A nanobody against a Novosphingobium monooxygenase

An arginine sits on a loop of the antibiotic biosynthesis monooxygenase from Novosphingobium, offering a positive charge, a long flank and backbone atoms to a binding partner. Beside it are small serines and a helical surface bearing phenylalanine, isoleucine and a further arginine. This enzyme is the target, and the binder is a nanobody of 120 residues.

Target sequence: MPIAIVGQFRIPVENLAAARPLMIAVIQASRAEAGCIEYNYAEDLLDPGLIRVSEIWESREHLAAHFKSAHMQRWIAERADLGLSSRQVTGFAAERGEPL

Starting nanobody: QVQLQESGGGLVQAGGSLRLSCAASGSIFSIISMDWDRQAPGKQRELVATITSKGRTYYADSVKGRFTISRDNAKNTVYLQMNSLKPEDTAVYYCNADVLTEDGIGRNYWGQGTQVTVSS

The two are predicted to dock like this:
Amino acid sequence: MPIAIVGQFRIPVENLAAARPLMIAVIQASRAEAGCIEYNYAEDLLDPGLIRVSEIWESREHLAAHFKSAHMQRWIAERADLGLSSRQVTGFAAERGEPL
Amino acid sequence: QVQLQESGGGLVQAGGSLRLSCAASGSIFSIISMDWDRQAPGKQRELVATITSKGRTYYADSVKGRFTISRDNAKNTVYLQMNSLKPEDTAVYYCNADVLTEDGIGRNYWGQGTQVTVSS
């Protein structure tokens, strides 16, 4: 059962420059994982410091493996140091989508 | 299953102090970070303060010098000491925690909120 993830978090504006290369690294590594269909972080155009999250995984088991990966463990430590806050993330069990 | 329980809100006169607590309980492997947000009537929810796993703190400009966030790792509890309270601090205060649960997944939880009312 695929799982879609939609969410957001905040990074203090003064830390965004330091955060961007770290976010790029975890995005690139996550996209290379087995079962990763999509993995995106995006800066909100209207709200500096707000980062929008979208991910799609083939299964909950792939998502669990993702959280055990070295790159995700590194990102978890890095984002804590960067002052990540107000995280709100929801997972939805989903059928595989079709082009619209 | 993880729960966040806020406490310590109430009615206080301007210039007064309150201390908020947020206790996390349930199937927690580790707490990654905790923060306080607030929402006043008719306004968007805003970050008030955050404390990282290494103890680094960040504050909204509107509360710097008046509010202090701290944590007690043994109790999985975060505190917000609010001094020199102003009527504009009136809001519902929410606890937020980023948690590594026992299934190896990072999950986020919000408390139900506690009302703080500052009278002039």

Residues are numbered sequentially along each chain, not by an antibody scheme. The structures, like every verdict on whether binding rises, falls or holds, come from computation and not from measurement.

At the start, the binder's Asp98 in CDR3 forms salt bridges with the target's Arg87 and Arg79. Its Asp35, Asp37, Leu47, Thr50 and Trp110 gather around the target's Ser85 and Ser86, while CDR2 lies near the target's Ala80 and Asp81. Every replacement is made in the binder, and each variant is compared with the working design, the best so far.

What happens on changing serine 53 to threonine? The ranking stays about the same. This CDR2 residue only grazes the target's Ala80, with or without the added methyl group, and serine is kept.

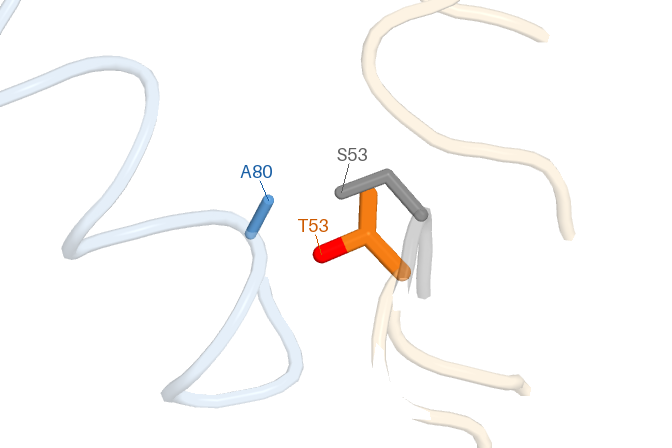
Serine 53 to threonine near the target's Ala80, with the old side chain gray, the new one orange and target residues blue. Dashes in these pictures mark polar contacts in a single prediction; the text goes by what most predictions agree on, which may be fewer bonds.

How does aspartate 103 to phenylalanine fare? The calculation has no real preference. This CDR3 aspartate has no steady partner, and the ring merely brushes the target's Gln73. Elsewhere the binder's Leu47 gains contact with the target's Arg10, while Asn96 and Asp98 lose polar links to its Arg87. The working design is unchanged.

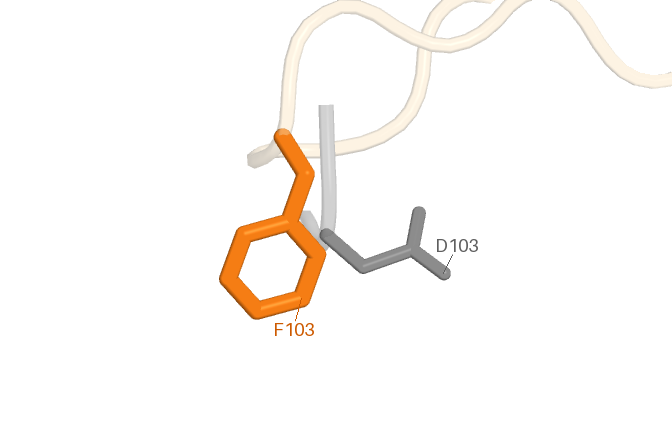
Aspartate 103 to phenylalanine, with the old binder laid onto the new pose and no target residue close enough to draw.

What comes of tyrosine 58 to asparagine? The variant ranks about level. In CDR2, tyrosine rests on the target's Pro12 and Gly83 and hydrogen-bonds to its Asn15. Asparagine gives these up for a bond to the backbone of the target's Ala80, and packing shifts elsewhere. The gains and losses may cancel, and tyrosine stays.

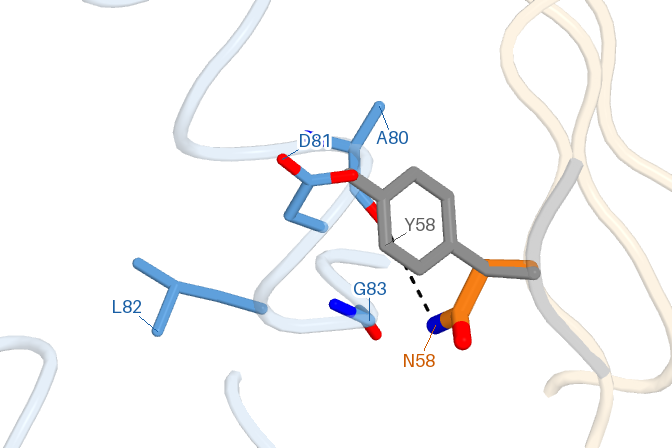
Tyrosine 58 to asparagine, with the old binder laid onto the new pose, beside the target's Ala80, Asp81, Leu82 and Gly83.

What does glycine 106 to asparagine do? The modelled interface improves. Glycine leaves this part of CDR3 only faintly in touch with the target's Phe67 and Arg87. Asparagine lies against the target's Phe67 and Ile76 and hydrogen-bonds to its Arg79 and Arg87, so it probably helps by filling a gap with a group that arginines can bond to. The binder's Asn108 also gains a bond to the backbone of the target's Val89. Asn106 enters the working design.

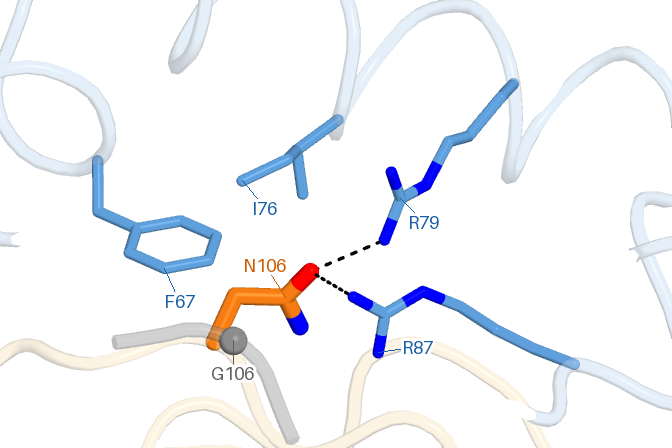
Glycine 106 to asparagine among the target's Phe67, Ile76, Arg79 and Arg87.

How is aspartate 98 to phenylalanine judged? It is strongly disfavored by the calculation. Aspartate pairs its negative charge with the target's Arg79 and Arg87, which a nonpolar ring cannot do. The variant cannot be placed reliably on the target, so its contacts are unknown, but losing those salt bridges is a likely cause. Asp98 remains.

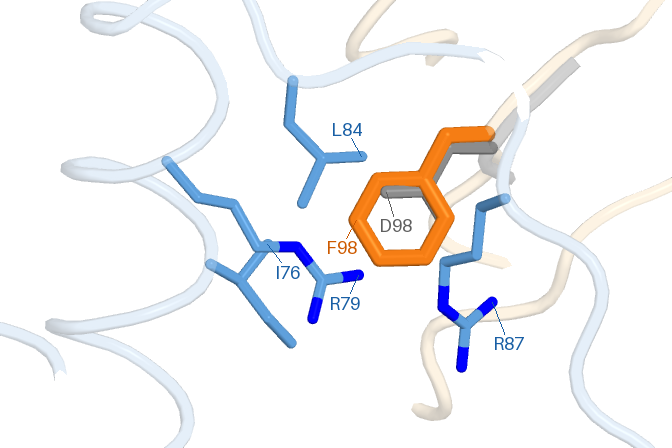
Aspartate 98 to phenylalanine, laid onto the earlier design's pose, with the target's Ile76, Arg79, Leu84 and Arg87.

And tyrosine 58 to phenylalanine? This variant ranks higher and becomes the working design. Without the hydroxyl, the bond to the target's Asn15 goes, as does contact with Pro12 in this model, but the ring still covers Leu82 and Gly83. Nearby, the binder's Arg56 gains a bond to the backbone of the target's Asp81, while Lys54 stops leaning on that residue. The Asn15 bond seems dispensable, as the asparagine variant also suggests, though the contacts do not fully explain the gain.

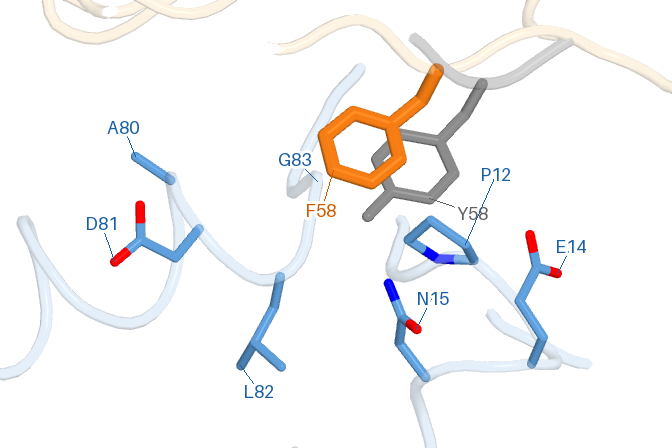
Tyrosine 58 to phenylalanine near the target's Pro12, Asn15, Leu82 and Gly83.

What follows from asparagine 108 to serine? The calculation favors it, and Ser108 is carried forward. In CDR3, asparagine bonds to the backbone of the target's Arg87 and Val89 and lies against Arg87 and Gln88. Serine gives up Val89 and Gln88, keeps its hold on Arg87 and adds a bond to that side chain. A small hydroxyl may simply fit better beside the arginine.

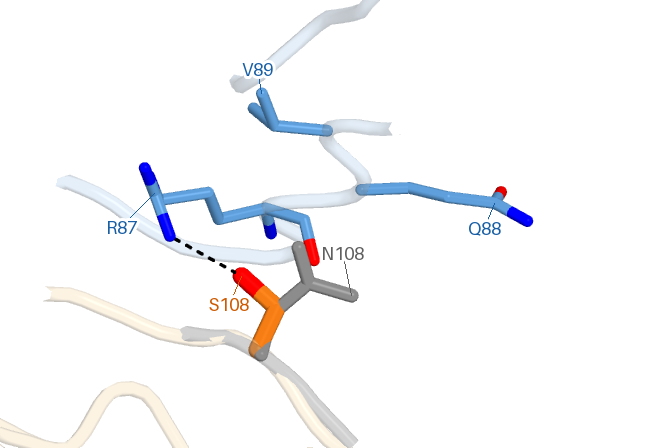
Asparagine 108 to serine beside the target's Arg87, Gln88 and Val89.

Does threonine 52 to asparagine make a difference? The ranking hardly moves. In CDR2, threonine just skims the target's Ala80, whereas asparagine hydrogen-bonds to its backbone. That bond brings no clear predicted benefit here, and the working design keeps threonine.

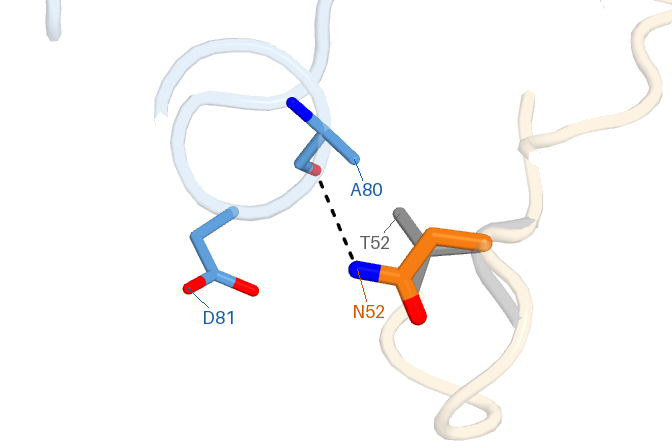
Threonine 52 to asparagine near the target's Ala80 and Asp81.

What about arginine 56 to tyrosine, aspartate 98 to tyrosine and isoleucine 105 to arginine together? The variant ranks far lower and is dropped. The original residues respectively bond to the backbone of the target's Asp81, pair with its Arg79 and Arg87, and rest on its Ala64 and Phe67. No dependable placement emerges for the variant. Losing Asp98 could be enough, given the phenylalanine result, but the replacements cannot be judged separately.

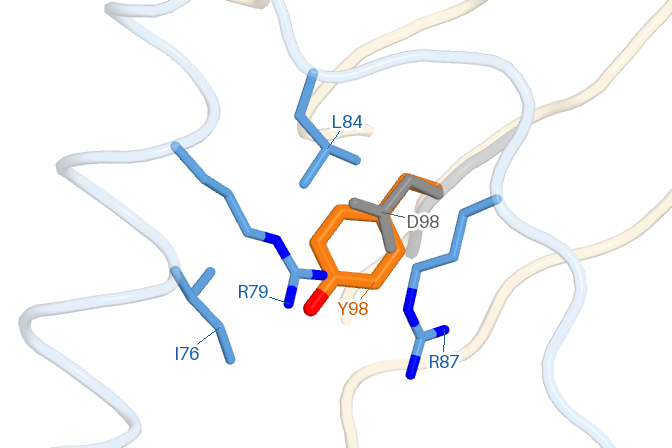
Aspartate 98 to tyrosine, laid onto the earlier design's pose, with the target's Ile76, Arg79, Leu84 and Arg87.

What about threonine 52 to asparagine, arginine 56 to lysine and isoleucine 105 to tryptophan together? The modelled interface improves, and all three join the working design. Asn52 bonds to and lies against the target's Ala80. Lys56 keeps the backbone bond to the target's Asp81 and adds a salt bridge. In CDR3, Trp105 spreads over the target's Arg60 and Leu63 as well as Ala64 and Phe67, a helical patch that plausibly suits a broad ring.

Elsewhere, the binder's Ser108 trades its bond to the target's Arg87 side chain for one to the Val89 backbone, and its Arg107 comes near the like-charged target Arg60. Since Asn52 alone makes little difference, the other replacements probably contribute, but neither can be singled out.

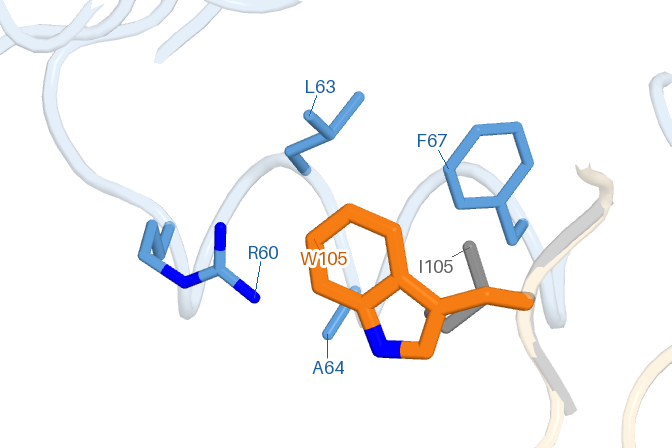
Isoleucine 105 to tryptophan against the target's Arg60, Leu63, Ala64 and Phe67.

How do asparagine 96 to histidine, aspartate 98 to tyrosine and asparagine 106 to glutamate fare together? The combination is disfavored and set aside. His96 keeps a bond to the backbone of the target's Arg87 but loses the one to Ser86. Tyr98 bonds to the target's Arg79 and lies against Leu84 and Arg87, while Glu106 takes over the salt bridges to both arginines and loses touch with Ile76. Relocating the charge may partly cover for Asp98, though no single effect is isolated.

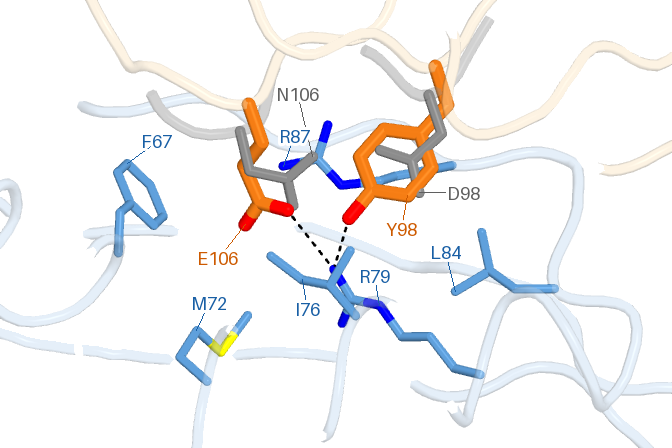
Asparagine 106 to glutamate and aspartate 98 to tyrosine among the target's Phe67, Ile76, Arg79 and Arg87.

What is the effect of isoleucine 32 to lysine? The variant ranks lower, so isoleucine stays. Both side chains reach from CDR1 to the target's Ile76, but a charged tip is probably less welcome by that nonpolar residue. The binder's Lys56 and Ser108 also lose bonds to the backbone of the target's Asp81 and Val89, respectively.

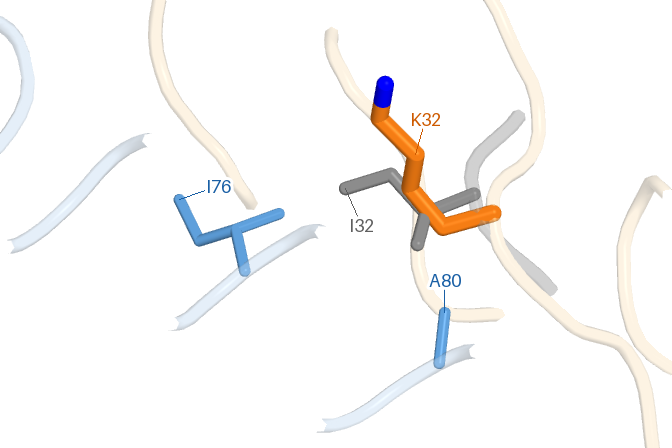
Isoleucine 32 to lysine beside the target's Ile76 and Ala80.

What results from serine 33 to glutamine, aspartate 98 to asparagine and serine 108 to threonine? The modelled interface deteriorates sharply, and none is kept. Gln33 in CDR1 settles on the target's Leu84, which serine only grazes, but neutral Asn98 forms no salt bridges and scarcely reaches the target's Arg87. Thr108 still contacts that arginine, yet it and Asn96 lose their bonds to the target's backbone. The missing charge is a likely contributor, although the other replacements may share the cost.

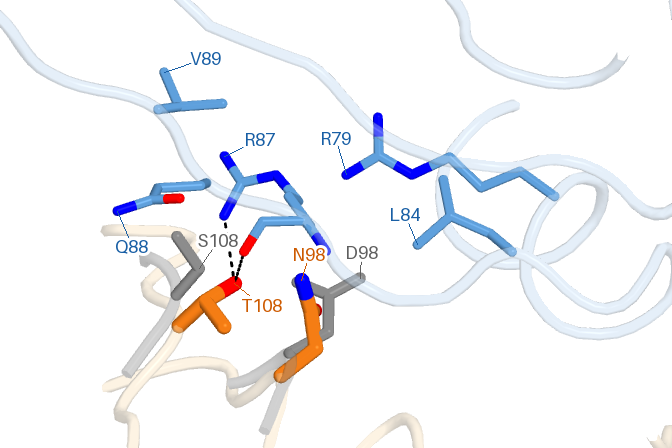
Serine 108 to threonine and aspartate 98 to asparagine with the target's Arg79, Leu84, Arg87, Gln88 and Val89.

How does asparagine 52 to glutamine compare? It ranks about the same. The longer amide still lies on the target's Ala80, also touches Gly83, and moves its backbone bond from Ala80 to Leu84. The position appears tolerant, and asparagine remains.

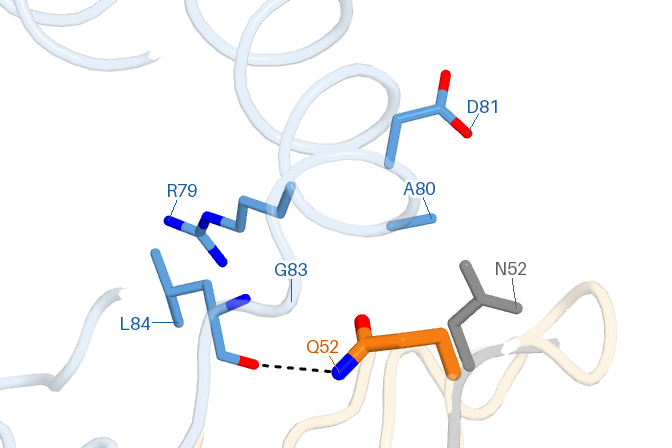
Asparagine 52 to glutamine near the target's Ala80, Gly83 and Leu84.

What happens with aspartate 35 to asparagine? The calculation is essentially indifferent, and aspartate is retained. Either CDR1 residue rests on the target's Ser85 and bonds to the backbone of Ser86, and asparagine adds a bond to the Ser86 side chain. With neutral serines as partners, the charge seems unnecessary.

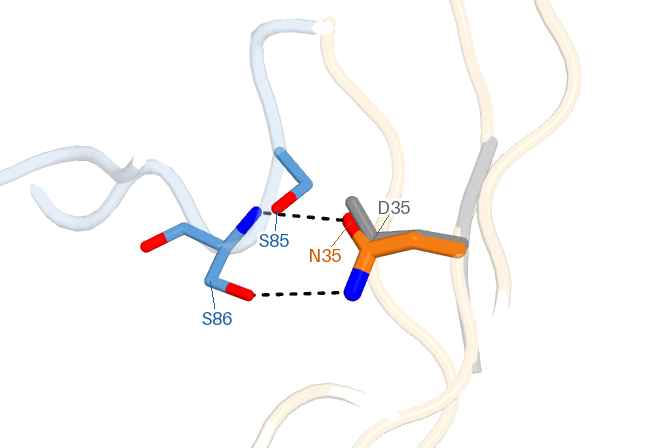
Aspartate 35 to asparagine beside the target's Ser85 and Ser86.

What does asparagine 96 to tyrosine do? The modelled interface deteriorates, so asparagine stays. Like histidine, tyrosine at this CDR3 position lies on the target's Ser86 and Arg87 and keeps the Arg87 backbone bond, but loses the one to Ser86. The binder's Asn106 and Ser108 also lose contacts, although Trp110 gains a bond to the target's Gln88. The ring may crowd its neighbors.

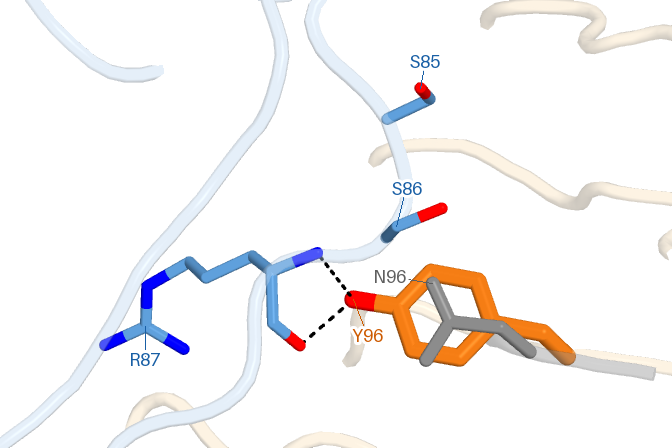
Asparagine 96 to tyrosine beside the target's Ser85, Ser86 and Arg87.

Which design comes out best? It is the one carrying Asn52, Lys56, Phe58, Trp105, Asn106 and Ser108. It ranks far above the start, and its interface is predicted with confidence.

Final nanobody: QVQLQESGGGLVQAGGSLRLSCAASGSIFSIISMDWDRQAPGKQRELVATINSKGKTFYADSVKGRFTISRDNAKNTVYLQMNSLKPEDTAVYYCNADVLTEDGWNRSYWGQGTQVTVSS

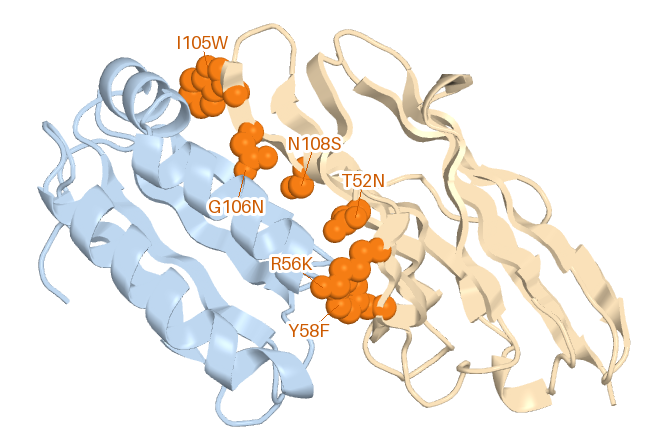
The whole final complex, with the target pale blue, the binder pale orange and side chains that differ from the start as orange spheres.

What does this target want from a binder? The predictions favor an aspartate at binder position 98, facing the target's Arg79 and Arg87. Around it they favor compact polar side chains: Asn106 reaching both arginines, and Asn96 and Ser108 bonding along the target's backbone between Ser86 and Val89. Nonpolar side chains suit the flanks, with the binder's Ile32 on the target's Ile76 and Phe58 on its Leu82 and Gly83. Trp105 on the patch around the target's Phe67 and Lys56 beside its Asp81 are favored as part of a joint change. Binder positions 35, 52, 53 and 103 tolerate the alternatives tried.

The predictions argue against a ring at binder position 96 and a lysine at 32. Above all, they argue against giving up Asp98, since every variant without it ranks lower, most of them far lower.